# Side-chain changes in a nanobody against lactoylglutathione lyase

Target, lactoylglutathione lyase from Actinomycetes: MTSQTAGFGPIVQLAWVTDDLDATEQALGPAFGAVGWARMPGIHFGPDACTLRGEPADFTADISLSYAGDLQLELIRPVAGTSMYSEFLAERGPGLHHVCCEVADLDAALEQAARDGLEVVQAGTMAGGLMRFAYLDTAAAGASYVELAEISADLKAMFADIRSRAGEVQRL

Starting nanobody (VHH), numbered sequentially along the chain: EVQLVESGGGVVQPGGSLRLSCVASRITSDSPWMAWYRQTPGNQRDWLATIFNVELTYYADSVKGRFTVSRDNAKNTVYLQMNSLRPEDTALYYCRDFNPNYWGQGTLVTVSS

In silico complex, binder last:
Amino acid sequence: MTSQTAGFGPIVQLAWVTDDLDATEQALGPAFGAVGWARMPGIHFGPDACTLRGEPADFTADISLSYAGDLQLELIRPVAGTSMYSEFLAERGPGLHHVCCEVADLDAALEQAARDGLEVVQAGTMAGGLMRFAYLDTAAAGASYVELAEISADLKAMFADIRSRAGEVQRL
Amino acid sequence: EVQLVESGGGVVQPGGSLRLSCVASRITSDSPWMAWYRQTPGNQRDWLATIFNVELTYYADSVKGRFTVSRDNAKNTVYLQMNSLRPEDTALYYCRDFNPNYWGQGTLVTVSS
Repeated sequence: MTSQTAGFGPIVQLAWVTDDLDATEQALGPAFGAVGWARMPGIHFGPDACTLRGEPADFTADISLSYAGDLQLELIRPVAGTSMYSEFLAERGPGLHHVCCEVADLDAALEQAARDGLEVVQAGTMAGGLMRFAYLDTAAAGASYVELAEISADLKAMFADIRSRAGEVQRL
Repeated sequence: EVQLVESGGGVVQPGGSLRLSCVASRITSDSPWMAWYRQTPGNQRDWLATIFNVELTYYADSVKGRFTVSRDNAKNTVYLQMNSLRPEDTALYYCRDFNPNYWGQGTLVTVSS
């Protein structure tokens, strides 16, 4: 079995935290050619599935997705509960929050992160296991957080459809 | 507790249409991430279509253009309109609620002459 070496895998997403999805979509749209934002309001991350600094987490966020080519753009608006997103918004205001690297095996990637001295800030699963994710404590001195995500084939298929629609609108 | 009940399955000839319904036992429209899957004997369930809220719909390539997912929040019901049915569409069809993760019991669709 070939292990991943020079990092955690390809960067598949850039993500912002914002208190105003409309404003952020408008700001990013022209710069990236990003249109056709797919909004998913009220996504719940419950205590049975998510942790923040090792403790059960219970939060809700509105999500908006679009694409710049193959790169996913994600906007996160915290709605309820405490999350690394709500803490970021309160401490730093709206801004670029993380990059996401896709990994084939999250457990193996986290074992490597631990050997490299990288601690997990927030972790969990989404929607019954469609995605497993963990955020590494990398946001120091102006760096962004790094998210590691193990993404199911079902979720990849949904993302491909979203990307296709964003591309169609951009060609208008 | 949410219970999902599928209905509308049956026997139909190739080229025909069916509309499946999935009724949720409890009104919760705050985060209604729902999907349709199907399963043939001896195989895993295959994702077909997702609906998020009322208007955000996503489809697997195998059914895009033939199947349409929709919902009526007043009736707590998600629909799957299946057109141009083929023998390969014969399967047990399930709806799924992703948040929290619940499955219905399934409704059988048989496409045969």

All structures and binding outcomes here are predictions drawn from modelled interfaces, and none was measured.

## 1. F98→L

The F98→L variant showed neither gain nor loss in predicted binding, and the starting design remained the current lead. In the binder's CDR3, F98 had rested against target A127 and L130. Leucine gave up those nonpolar contacts and formed a hydrogen bond between its backbone and that of target G128, while binder W33 lost touch with target L130. The new bond may have offset the lost packing.

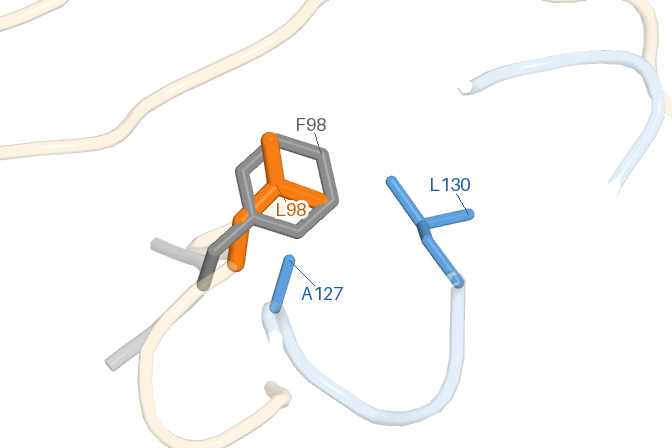
F98→L beside target A127 and L130, with the old side chain in gray, the new one in orange and the target residues in blue. Only one of the repeated predictions is pictured each time, with dashes for its possible hydrogen bonds; the text goes by what most predictions agree on, which may be fewer bonds.

## 2. Y58→H

The predicted interaction between the target and the Y58→H variant suffered, so the change was dropped. In the binder's CDR2, Y58 had lain against M158, D161, I162 and R165 on a target helix. The histidine variant could not be placed reliably on the target, which left its contacts unknown. A smaller, more polar ring was plausibly a poorer partner for the methionine and isoleucine there.

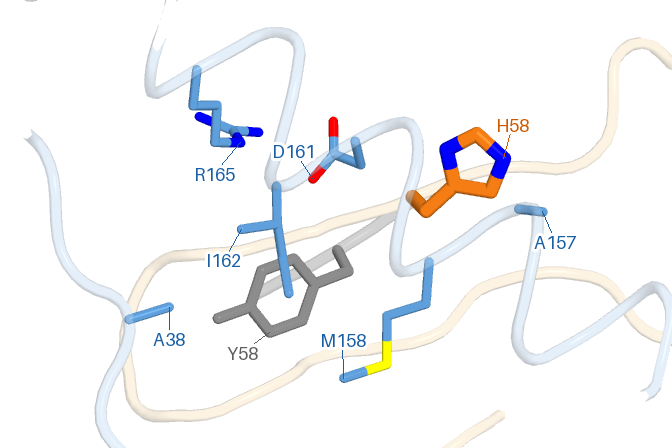
Y58→H with target A38, A157, M158, D161, I162 and R165.

## 3. N101→H

Against the target, the N101→H form was predicted to perform on a par with the current lead, and it was not kept. N101, in the binder's CDR3, had touched target G128. Histidine held that contact, reached target A127 and hydrogen-bonded to the backbone of G128, but binder W33 lost its contact with target M158. Either the gains and the loss cancelled, or the added contacts were worth little.

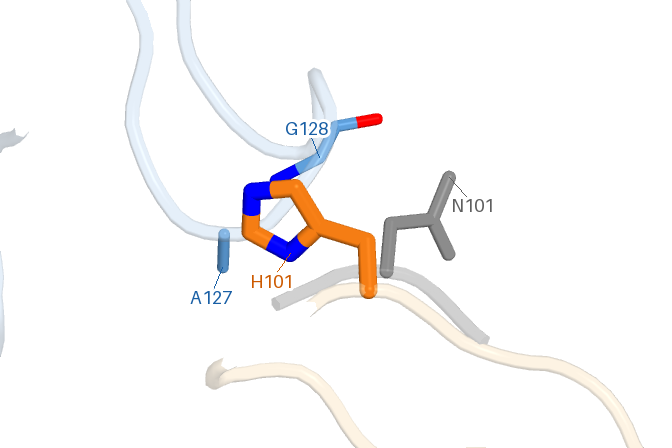
N101→H next to target A127 and G128.

## 4. N99→D

Once N99→D was introduced, the modelled interaction with the target strengthened, and this variant became the current lead. The asparagine, in the binder's CDR3, had only grazed target H44, whereas aspartate settled against it and formed a hydrogen bond. The two side chains are nearly the same size, so the gain may have come from the carboxylate being a stronger hydrogen-bond acceptor. Elsewhere, binder Y58 lost its contact with target D161.

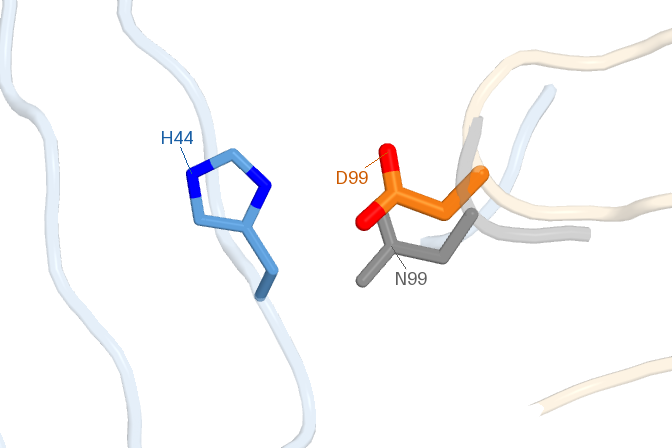
N99→D beside target H44.

## 5. D99→S

For the D99→S variant, the expected strength of binding shrank, and the current lead kept D99. Serine lost the hydrogen bond to target H44 and found no lasting contact of its own, perhaps because it is shorter and uncharged. Contacts in the binder's CDR2 shifted too: F52 gained target R39, N53 gained target P41, and Y58 exchanged target A38 for D161. These additions apparently did not make up for the losses.

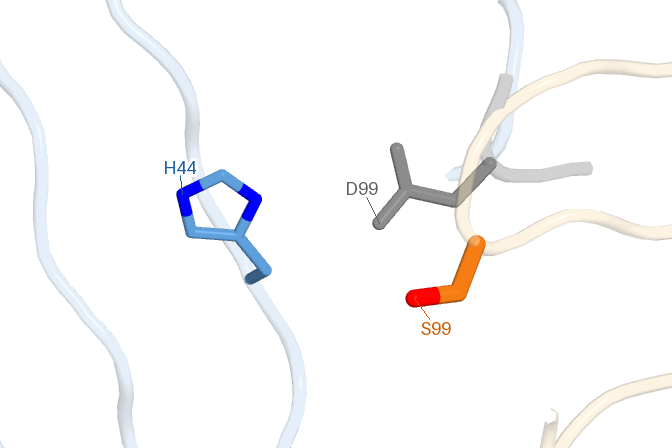
D99→S beside target H44.

## 6. F98→W

The F98→W variant was a keeper, predicted to bind the target far better, and it became the current lead with D99 carried along. Tryptophan retained the contacts that phenylalanine had made with target A127 and L130 and extended to L155 and M158 on the target helix. Its backbone also hydrogen-bonded to the backbone of target G128. Leucine had made that same bond without a net gain, so the likelier cause was the large indole ring covering more hydrophobic surface.

Several other contacts rearranged. Binder D99 gained target A127, binder W33 lost target L130, binder Y58 lost target A38, and binder R96 gave up a hydrogen bond to the backbone of target G128.

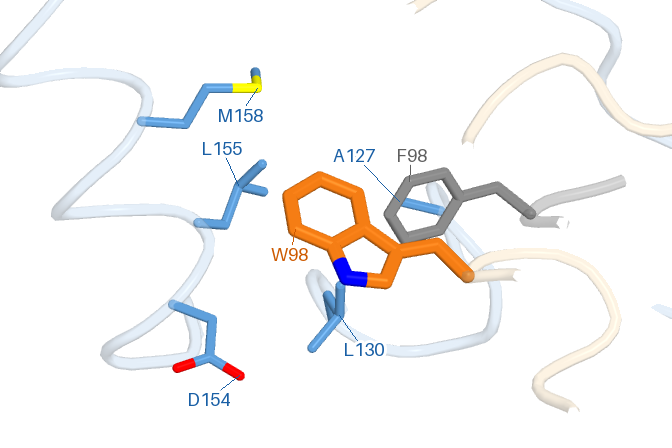
F98→W among target A127, L130, D154, L155 and M158.

## 7. T57→I

The computed interaction between the target and the T57→I variant suffered badly, and threonine was retained. T57, in the binder's CDR2, had made a backbone hydrogen bond to target R165, and the variant gave no trustworthy arrangement of the complex to compare. That contact did not explain so large a loss, since isoleucine offers the same backbone. The hydroxyl or smaller bulk of threonine may have helped this stretch hold its shape.

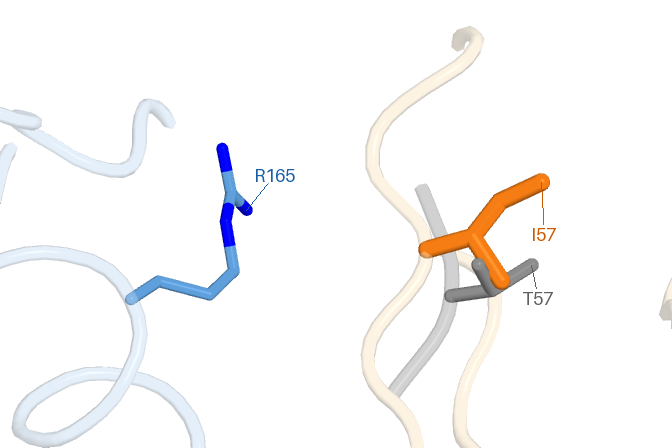
T57→I next to target R165.

## 8. W98→I

The W98→I form was predicted to perform far worse against the target than the current lead, and it was discarded. Isoleucine still touched target A127 and L130, but it did not reach L155 or M158 and lacked the backbone hydrogen bond to target G128. Hydrophobic character alone therefore seemed insufficient at binder position 98. This trial could not separate the lost packing from the lost bond.

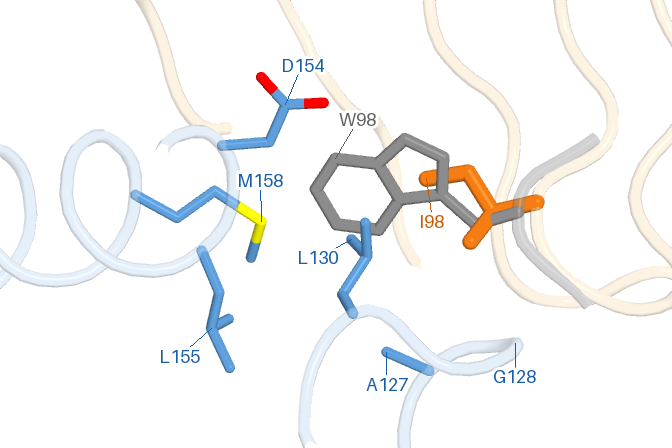
W98→I among target A127, G128, L130, D154, L155 and M158.

## 9. Y58→E

Once Y58→E was introduced, the predicted interaction weakened sharply, so the current lead stood. In that lead, binder Y58 sat against target M158 and I162. The glutamate variant could not be positioned with any certainty, so the explanation rested on chemistry alone. A carboxylate would cover those nonpolar side chains poorly and might be repelled by nearby target D161. Together with the histidine result, this suggested that the site disfavored added polarity.

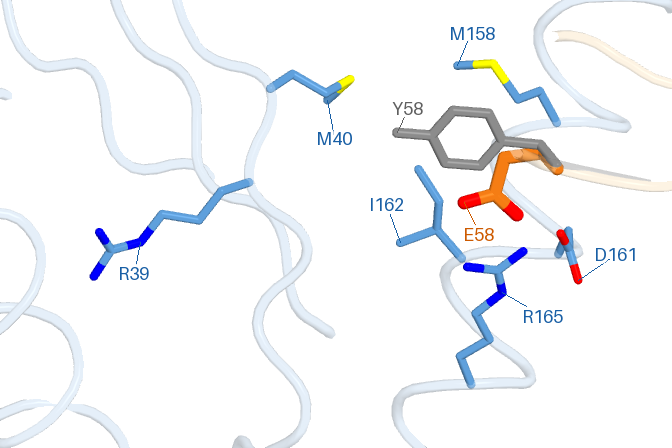
Y58→E, with the variant superimposed on the earlier design's pose, near target R39, M40, M158, D161, I162 and R165.

## 10. D99→S

For the D99→S variant, this time made with W98 present, the predicted strength of binding held about level, and D99 stayed. In the current lead, the aspartate lay against target A127 and G128 and no longer showed its hydrogen bond to target H44. Serine kept only the A127 contact. The same change had been harmful in trial 5, plausibly because there had then been a hydrogen bond to lose. The value of this side chain appeared to depend on its neighbor.

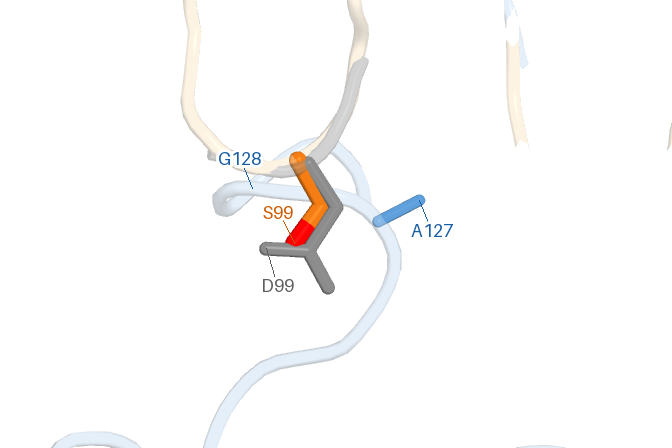
D99→S next to target A127 and G128.

## 11. W98→L

The W98→L variant was one to drop, with far worse predicted binding. Leucine preserved the contacts with target A127 and L130 and the backbone hydrogen bond to G128, but it fell short of target L155 and M158. Binder D99 also lost target A127. Because the bond survived and the loss was still large, reach to the helix became the best explanation for the advantage of tryptophan. This also fitted trial 1, where leucine had matched phenylalanine and neither had touched the helix.

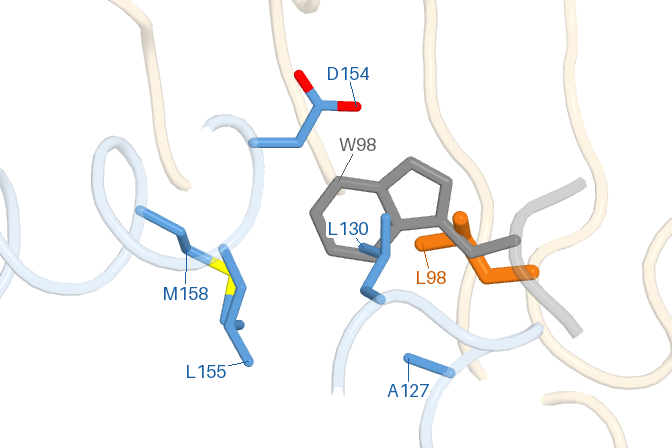
W98→L among target A127, L130, D154, L155 and M158.

## 12. Y58→F

The modelled interaction between the target and the Y58→F variant benefited, and F58 joined W98 and D99 in the current lead. Phenylalanine lay against target M158 and I162 just as tyrosine had, so the contacts alone did not account for the gain. The tyrosine hydroxyl had shown no hydrogen bond to the target, and removing it may have spared the cost of partly burying an unpaired polar group. That reading agreed with the losses for histidine and glutamate.

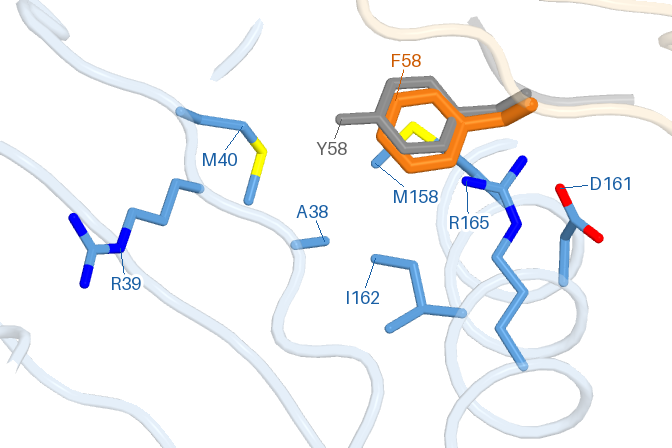
Y58→F with target A38, R39, M40, M158, D161, I162 and R165.

## 13. Y59→R

Against the target, the Y59→R form was computed to do about as well as the current lead, and it was not adopted. Y59, in the binder's CDR2, had hydrogen-bonded through its backbone to target D161, and arginine did the same. No salt bridge appeared between the new positive charge and that aspartate, which suggested that the side chain was not placed to engage it.

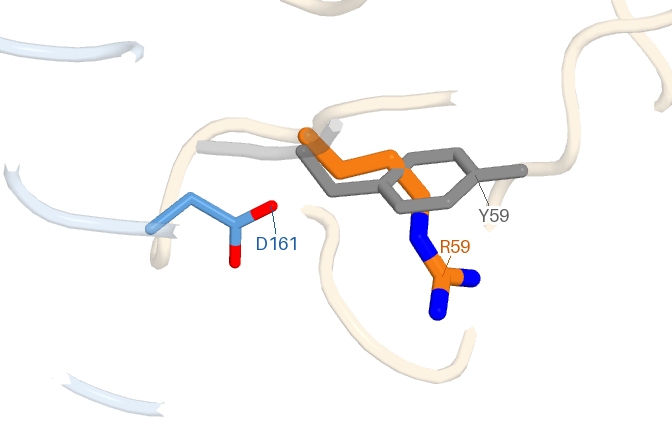
Y59→R beside target D161.

## 14. Y59→F

Once Y59→F was introduced, the predicted interaction persisted essentially unaltered, and tyrosine stayed. The backbone hydrogen bond to target D161 was present before and after. Removing a hydroxyl had helped at binder position 58 but did not help here, probably because only the ring at 58 lay against the target.

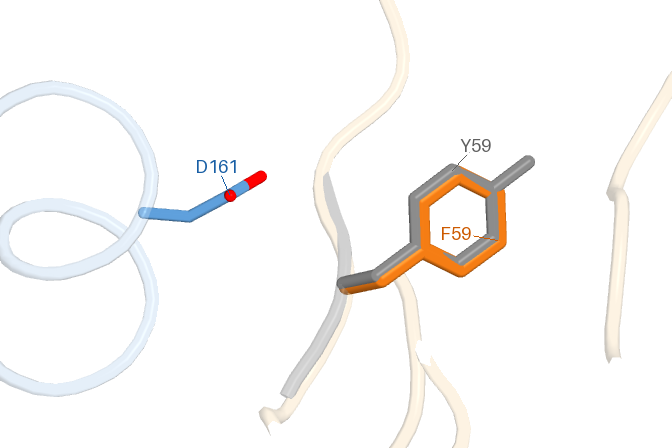
Y59→F beside target D161.

## 15. Y59→N

For the Y59→N variant, the expected strength of binding was about the same, and the current lead was unchanged. Asparagine kept the backbone hydrogen bond to target D161, while binder W98 lost its contact with target A127 at no evident cost. Aromatic, charged and small polar side chains had all fared alike at position 59, as would be expected for a contact made by the main chain.

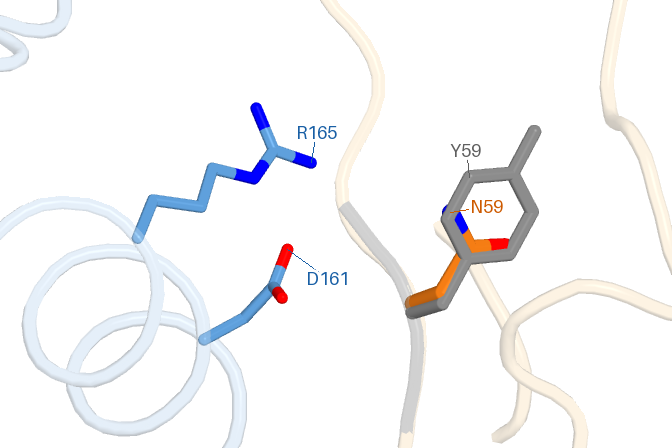
Y59→N next to target D161 and R165.

## The final design and what the target favors

The best design carried Y58→F/F98→W/N99→D. It was predicted to bind far better than the starting nanobody, and its interface was modelled with confidence.

Final sequence: EVQLVESGGGVVQPGGSLRLSCVASRITSDSPWMAWYRQTPGNQRDWLATIFNVELTFYADSVKGRFTVSRDNAKNTVYLQMNSLRPEDTALYYCRDWDPNYWGQGTLVTVSS

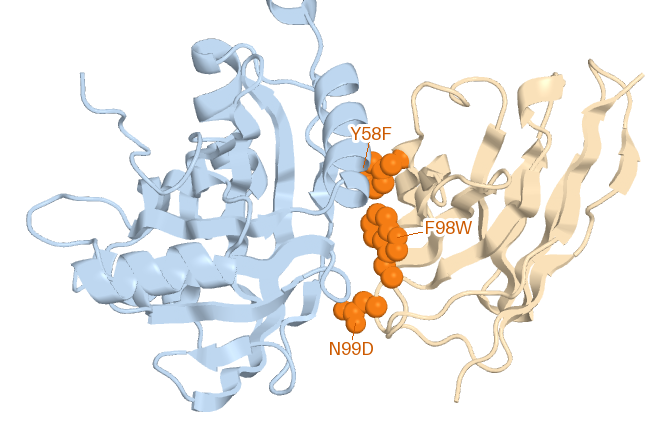
The whole final complex, with the target in pale blue, the binder in pale orange and the side chains changed by Y58→F/F98→W/N99→D as orange spheres.

The predictions favored a binder that covered the target's nonpolar surface with aromatic rings. Target M158 was central, touched by binder W33, W47, F58 and W98, while binder F52 covered target M40, P41 and I43. Polar contacts ran along the target helix: binder Y37 hydrogen-bonded to target D154, binder R96 formed a salt bridge with the same residue, and binder K64 paired with target D161 and hydrogen-bonded to S164. Of these binder positions, only 58 and 98 were varied, so the importance of the others was inferred from the modelled structure.

At binder position 98, the predictions strongly favored tryptophan, which was large enough to span from target A127 and L130 to L155 and M158. At 58 they favored a nonpolar ring against target M158 and I162, with phenylalanine ahead of tyrosine. Aspartate was favored at 99, although serine did about as well once W98 was present. Position 59 accepted every side chain tried, each keeping the backbone bond to target D161, and histidine at 101 brought no advantage. The choices predicted to weaken binding most consistently or severely were smaller aliphatic residues in place of W98, histidine or glutamate at 58, and isoleucine in place of T57.